The binder covered a surface of archaeal large ribosomal subunit protein uL23 formed by a tyrosine-bearing strand near the N-terminus, the end of a central helix, and the C-terminal helix with its hydrophobic tail. The structures and binding outcomes described here were all predictions, with no measured affinities behind them.

Target sequence: MNSNDIIYYPLMTESASLMVEMDNKLIFIVNLKAHKNDIKRAVEELYDVKVQKVTLLITPQGEKKAFVKLQPDFKASDVAIKLGLL

Starting antibody Fv: VH: QVQLVQSGAEVKKPGSSVKVSCKASGYTDDKYLISWVRQAPGQGLEYLGIIVFVDGMANYNEKFKGRVTITADKSTSTAYMELSSLRSEDTAVYYCARQSIYLRDEGRRRQVWGQGTMVTVSS VL: DVVMTQSPLSLPVTLGQPASISCRSSQSLLLSDGDNVLYWFQQRPGQSPRRLIYEASNRVSGVPDRFSGSGSGTDFTLKISRVEAEDVGVYYCMQNYKGPLTFGQGTKLEIK

Predicted structure:
């Protein structure tokens, strides 16, 4: 599964923005078939970062949401700024 | 390979609204951002807002919040910008620009721009 | 808003000579990873803008290597090592560090 097939889009909600700034986390909607290791690889490849941890949940709407915490040397806020999301 | 084709020029009266379309042509996916920028005659560039195409989440320049609405239609690969309560100072060429949501993508770095849409507001 | 100030606003240049355009921001554009969120655009007469330089110093693929960007923090420069006739147009710097996105006033490059 290609990295582009794993990561669908970043979330830009207020709660997602707080996690960017407070928790060094990016939040993505991802492919339902993707596992934590797939998502870690895809985010590292597509956003040129190192991932510390991936946490998953399935929303009531049936979407897979990935909470991607970056290694301390990488700032989620820098990624969000480069994307033009903040 | 992707091209953005914008709707044609429009002449509008003060107080009315305009809706400009921006259609992606060629082979494309929906994993991109569309931003809107305008340029008054003989002047520089001014940012209006941006949309994440796939989920429809938009952010706006506060200067235009309340008058500008940016939307997306995934079924036609088209983004829209609507500006209401038009004034003569809204006379400008309006551009859409596309970039990838991925930082390591060539499409993120280069962007694709539409040809521009002239909107003239005259009494 | 972050104010972007360009100089000069008008730049007549002899063909084959170098050109230099300055851009100064009202606040630092430097991220903690060392990258500056500063972009350069070219708008040829009658055309849409196109991006030349991303993140202060990186050329977009297909941009001739006579274009280079430099600087950090608040002071940035676009250089053209040897101006060609096709370089005529208006050049803009832009910051994407803090919303809203803002552009410099533009620098009109003309051939003497």
């Amino acid at each position: 599964m290609n990295s582009n097939d794993i990561i669908y889009y970043p979330l830009m909600t207020e709660s997602a923005s707080l996690m960017v700034e407070m928790d060094n986390k990016l939040i993505f909607i991802v492919n339902l078939k993707a596992h934590k290791n797939d998502i870690k690889r895809a985010v590292e490849e597509l956003y040129d970062v190192k991932v510390q941890k991936v946490t998953l949940l399935i929303t009531p709407q049936g979407e897979k949401k990935a909470f991607v915490k970056l290694q301390p040397d990488f700032k989620a806020s820098d990624v969000a700024i480069k994307l033009g999301l903040l | 390979q992707v091209q953005l084709v914008q709707s044609g020029a429009e002449v509008k009266k003060p107080g009315s609204s305009v809706k400009v379309s921006c259609k992606a042509s060629g082979y494309t996916d929906d994993k991109y951002l569309i931003s809107w920028v305008r340029q008054a005659p003989g002047q520089g560039l001014e940012y209006l807002g941006i949309i994440v195409f796939v989920d429809g989440m938009a952010n706006y320049n506060e200067k235009f919040k309340g008058r500008v609405t940016i939307t997306a239609d995934k079924s036609t690969s088209t983004a829209y910008m609507e500006l209401s309560s038009l004034r003569s100072e809204d006379t400008a060429v309006y551009y859409c620009a596309r970039q990838s949501i991925y930082l390591r993508d060539e499409g993120r770095r280069r962007q694709v721009w539409g040809q521009g849409t002239m909107v003239t507001v005259s009494s | 808003d972050v104010v972007m100030t360009q100089s000069p606003l008008s730049l007549p240049v002899t063909l084959g000579q170098p050109a230099s355009i300055s851009c100064r921001s009202s606040q630092s554009l430097l991220l903690s990873d060392g990258d500056n969120v500063l972009y350069w655009f070219q708008q040829r007469p009658g055309q849409s803008p196109r991006r030349l330089i991303y993140e202060a110093s990186n050329r977009v693929s297909g941009v001739p290597d006579r274009f280079s960007g430099s600087g950090s923090g608040t002071d940035f420069t676009l250089k053209i090592s040897r101006v060609e006739a096709e370089d005529v147009g208006v050049y803009y710097c832009m910051q994407n560090y803090k919303g809203p996105l803002t552009f410099g006033q533009g620098t009109k490059l003309e051939i003497k």

Numbering is sequential along each chain. Binder residues are marked heavy or light, and all others belong to the target.

In the starting model, heavy I101, Y102, L103 and R104 of CDR-H3 lay around target L46 and Y47, reaching both the strand and the C-terminal helix. CDR-H2 covered target Y9, M12 and T13, while CDR-L1 met target D78, I81 and K82. Each trial was made from the running best, initially this design, and compared with it.

Trial 1 combined heavy R104H with light V37W and was expected to reduce affinity sharply. The histidine kept the backbone hydrogen bond with target L46 but no longer reached D48. The tryptophan lay against target K82 instead of I81, and light D33 lost its hydrogen bond to D78, suggesting that the bulky ring disturbed CDR-L1. Neither replacement was kept.

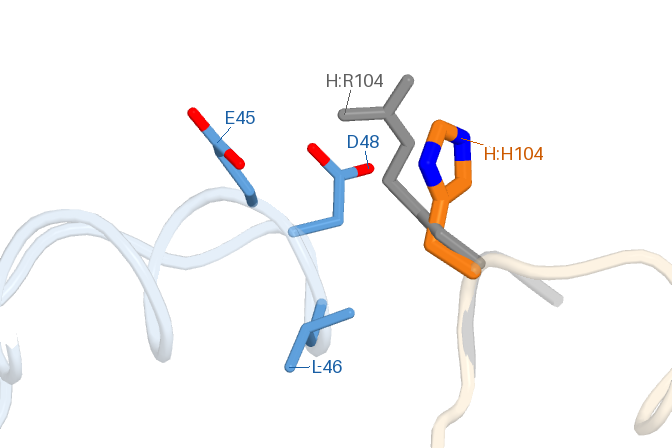
Heavy R104H beside target E45, L46 and D48, with the old side chain gray, the new one orange and target residues blue. The close-ups each come from a single predicted structure, whose polar contacts are dashed; only those that persist from model to model count as bonds in the text.

In trial 2, light D33E and light Y39D were expected to reduce affinity and were set aside. The longer glutamate preserved the salt bridge to target K82, but lost the backbone hydrogen bond to D78 and pressed against that like-charged residue. Light position 39 had no stable target contact in either form, so its contribution was unclear.

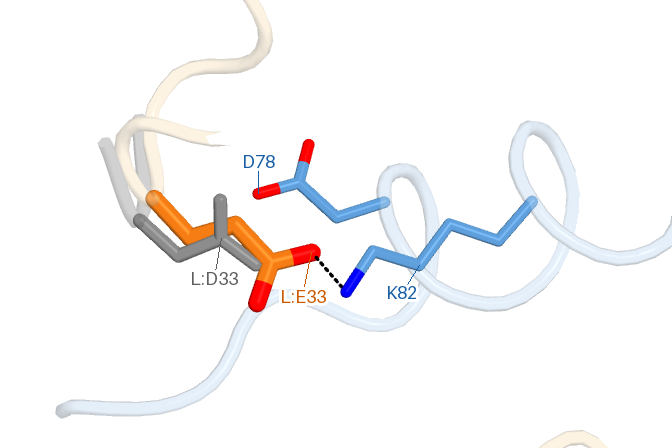
Light D33E with target D78 and K82.

Heavy R104K and light G99L, in trial 3, were expected to enhance affinity. Lysine retained the arginine's contacts with target L46 and D48. In CDR-L3, leucine rested against target L86, which glycine had only grazed, and light N96 gained a hydrogen bond to the K82 backbone. Covering the hydrophobic tail plausibly helped, although the replacements were not tested separately. Both were carried forward.

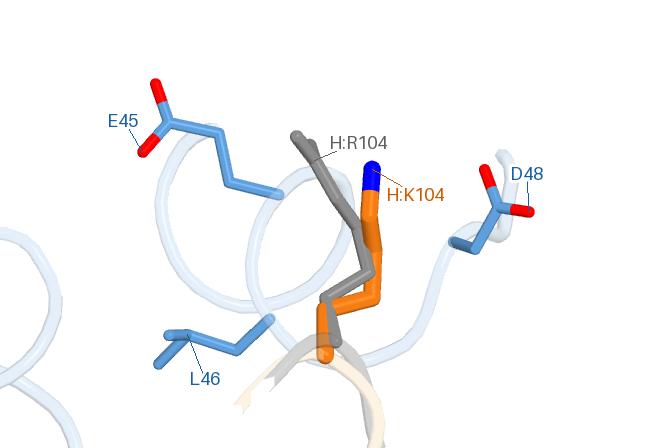
Heavy R104K near target E45, L46 and D48.

Trial 4 introduced heavy D55T and heavy A58V into CDR-H2, with an expected reduction in affinity. Threonine still met target Y9, but valine lost the alanine's marginal contact with M12. Heavy I101 also came away from target P10, and light N96 lost a hydrogen bond to the I81 backbone, possibly reflecting a wider shift. The pair was dropped.

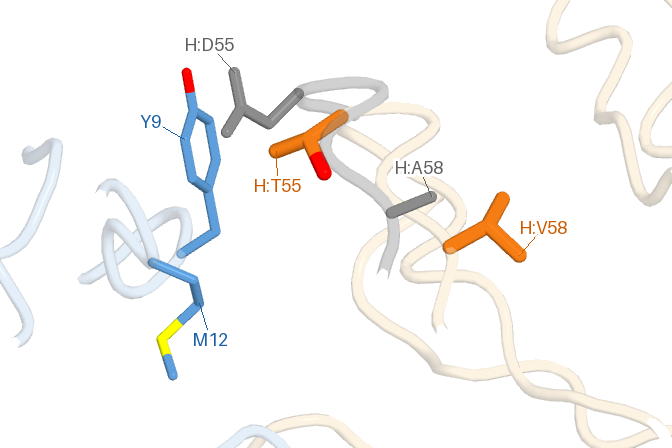
Heavy D55T and A58V with target Y9 and M12.

The single replacement in trial 5, heavy V54R, was expected to enhance affinity and joined the running best. Valine had contacted only target Y9, whereas arginine lay against both Y8 and Y9. Its long chain and flat, cationic guanidinium group suit aromatic rings, which may explain the gain.

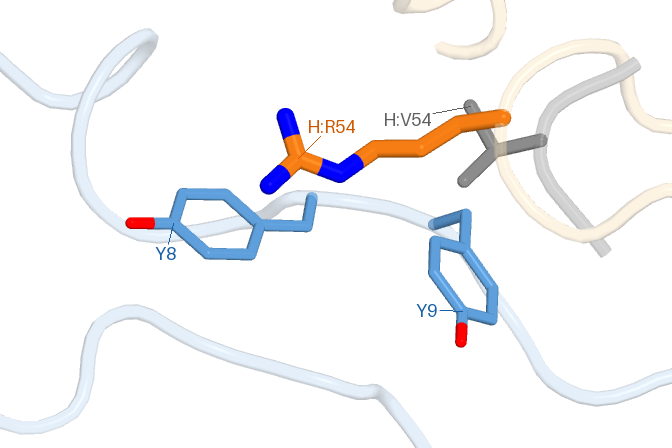
Heavy V54R beside target Y8 and Y9.

For heavy N59G with heavy I101F, trial 6, a large reduction in affinity was expected. Heavy position 59 stayed at the fringe of target M12. Phenylalanine kept the isoleucine's contacts with target Y9, P10 and Y47 and added Y8, so the contacts did not explain the result. Crowding by the ring or added flexibility from glycine was possible. Both were discarded.

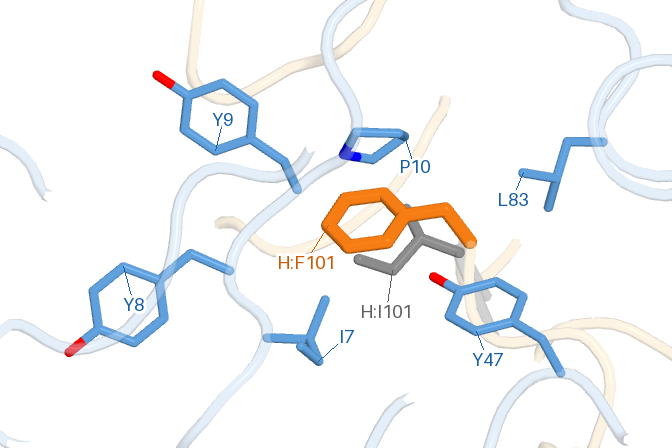
Heavy I101F among target I7, Y8, Y9, P10, Y47 and L83.

Trial 7 paired light L31M with light D35E and was expected to reduce affinity, leaving the running best unchanged. Methionine covered target D78, I81 and K82 as leucine had. Glutamate, despite its unchanged charge, lost the aspartate's salt bridge and scarcely reached K82, suggesting that the length of the acid mattered.

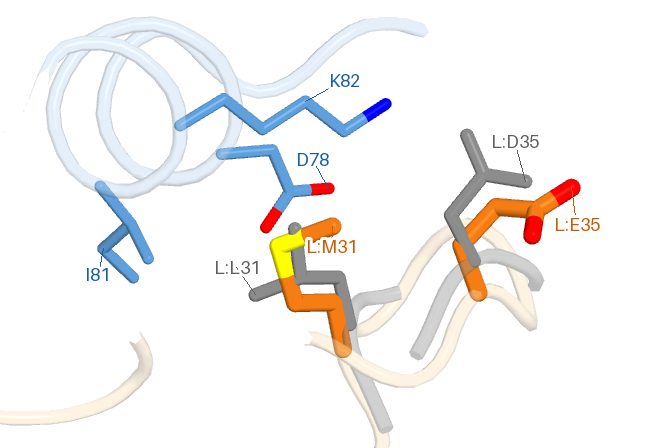
Light L31M and D35E with target D78, I81 and K82.

Heavy L33I and light L31W followed in trial 8; they were expected to reduce affinity greatly and were not retained. Beforehand, heavy L33 had just brushed target L83, and light L31 had sat against D78, I81 and K82. The variant could not be placed reliably on the target, so a clash between tryptophan and the helix remained conjecture.

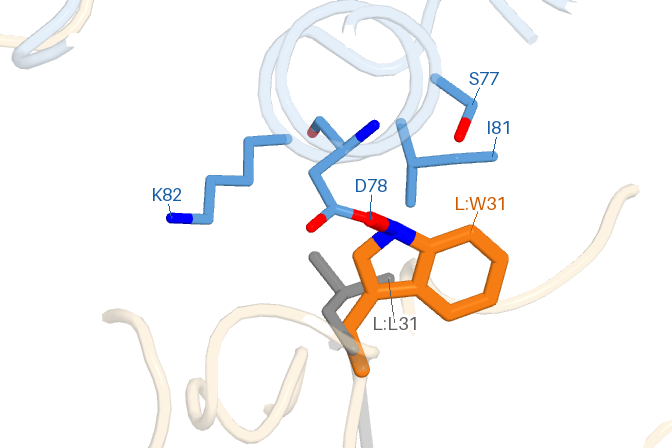
Light L31W with target S77, D78, I81 and K82.

In trial 9, heavy D55T with heavy K104W was expected to reduce affinity steeply. Both positions kept their target partners, Y9 for threonine and L46 and D48 for tryptophan, although heavy V52 lost contact with Y9. Exchanging a flexible cation for a large ring beside D48 may have been costly, but heavy D55T had also appeared in another unfavorable pair. Neither was adopted.

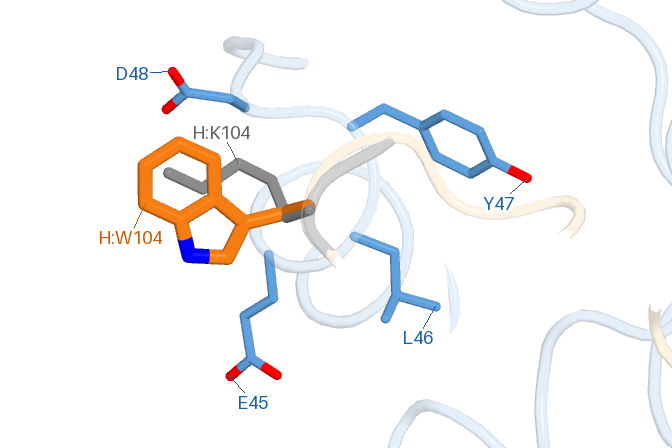
Heavy K104W near target E45, L46, Y47 and D48.

Light L101R, alone in trial 10, was expected to leave affinity about the same. Leucine at this CDR-L3 position had made no persistent target contact, and arginine only skimmed L83 and G84, apparently too lightly to matter. The leucine stayed.

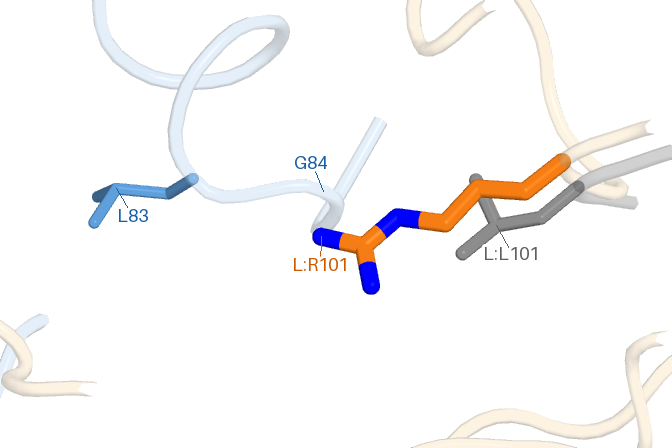
Light L101R with target L83 and G84.

Trial 11 brought together heavy R108Y and light Y97R, which were expected to enhance affinity. The new tyrosine kept a hydrogen bond to the target K82 backbone and also lay against that residue, while light position 97 remained peripheral to I81. Elsewhere, heavy L33 settled against target L83, heavy Q99 hydrogen-bonded to the L83 backbone, and heavy K104 formed a salt bridge with D48. The pair seemed to seat the heavy chain more closely, and both entered the running best.

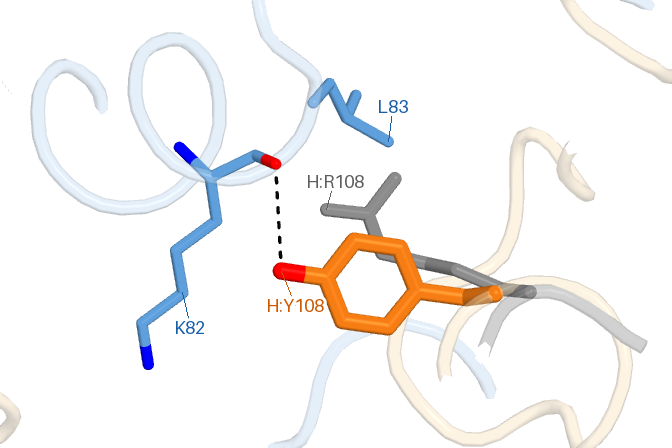
Heavy R108Y beside target K82 and L83.

Heavy K104I and light D33S, in trial 12, made little difference to expected affinity and were not kept. The salt bridges to target D48 and K82 disappeared, as did the heavy K31 contact with N4 and the heavy Y108 hydrogen bond. Both replaced positions kept their backbone hydrogen bonds. Removing a negative charge beside target D78 may have offset the losses.

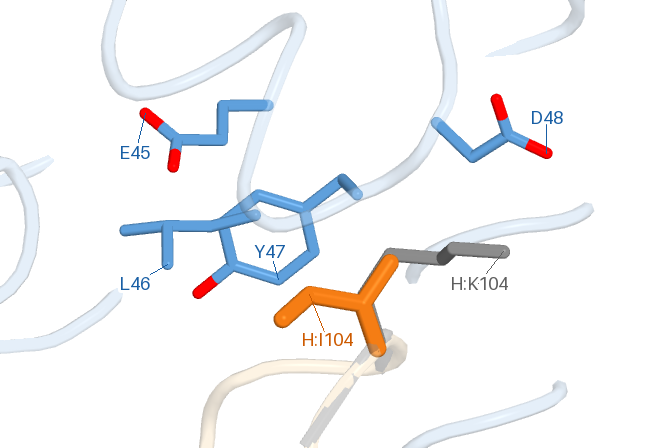
Heavy K104I with target E45, L46, Y47 and D48.

With heavy I101R and light N96Y, trial 13 was expected to reduce affinity severely. Arginine gave up packing against target Y9 for a hydrogen bond to the Y8 backbone, placing a charge in a largely nonpolar site. Tyrosine touched target K82 but lost the asparagine's hydrogen bonds to the I81 and K82 backbone. Contacts from heavy K31 to N4 and heavy Q99 to L83 also went, along with the heavy K104 salt bridge. The pair was rejected.

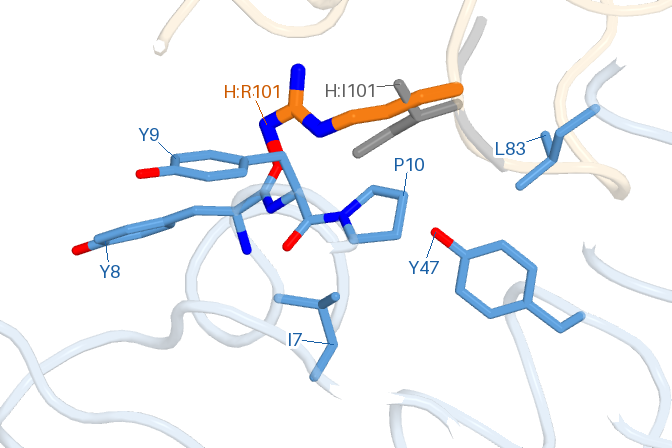
Heavy I101R among target I7, Y8, Y9, P10, Y47 and L83.

Trial 14 tested light N96K, for which essentially unchanged affinity was expected. Lysine kept the hydrogen bond to the target K82 backbone and packed there, but the bond to I81 and a salt bridge from light E55 to K82 were lost. New contacts of heavy L33 with L85 and heavy N59 with M12 perhaps compensated. Asparagine was retained.

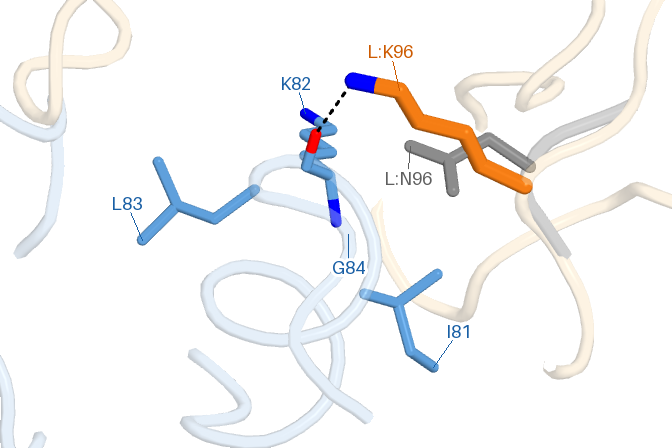
Light N96K near target I81, K82, L83 and G84.

In trial 15, light D33N and light L99F were expected neither to enhance nor to reduce affinity appreciably, and were left out. Asparagine kept the backbone hydrogen bond to target D78 and removed the like-charge pairing, at the price of the K82 salt bridge. Phenylalanine only grazed target G84 and L86, and heavy K104 lost its bridge to D48. Relief of repulsion may have balanced these losses.

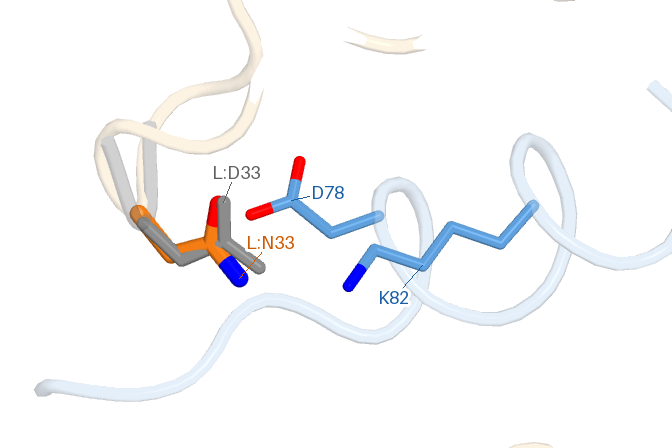
Light D33N with target D78 and K82.

The best design overall came from trial 11 and carried heavy V54R, R104K and R108Y with light Y97R and G99L. Together these were expected to enhance affinity greatly over the start, and the interface was modelled with confidence.

Final sequence: VH: QVQLVQSGAEVKKPGSSVKVSCKASGYTDDKYLISWVRQAPGQGLEYLGIIVFRDGMANYNEKFKGRVTITADKSTSTAYMELSSLRSEDTAVYYCARQSIYLKDEGYRRQVWGQGTMVTVSS VL: DVVMTQSPLSLPVTLGQPASISCRSSQSLLLSDGDNVLYWFQQRPGQSPRRLIYEASNRVSGVPDRFSGSGSGTDFTLKISRVEAEDVGVYYCMQNRKLPLTFGQGTKLEIK

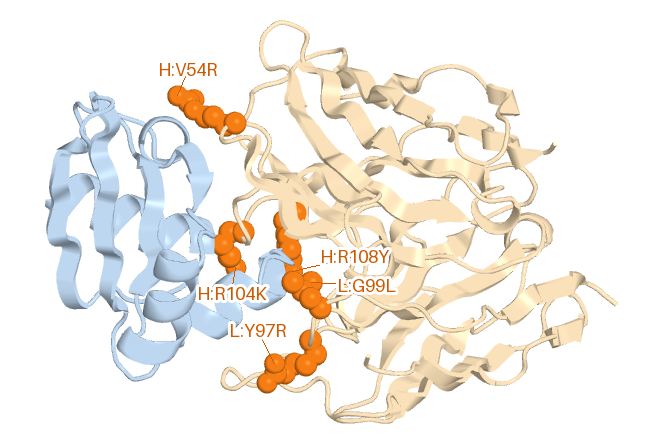
The final complex, with the target pale blue, the binder pale orange and side chains that differ from the start as orange spheres.

The predictions favored a hydrophobic CDR-H3 core of heavy I101, Y102 and L103, held by backbone hydrogen bonds at target L46 and Y47. Around it they favored a long arginine at heavy 54 across target Y8 and Y9, the only gain isolated to one replacement. Paired replacements supported lysine at heavy 104 near target D48, tyrosine at heavy 108 against K82, and leucine at light 99 on L86. The C-terminal helix was best served by leucine at light 31, a short acid at light 35 and a hydrogen-bond donor at light 96, whereas the charge at light 33 appeared dispensable. With the caution that each was tested in a pair, the predictions argued against phenylalanine or arginine at heavy 101, rings at heavy 104, threonine at heavy 55, and tryptophans or lengthened acids in CDR-L1.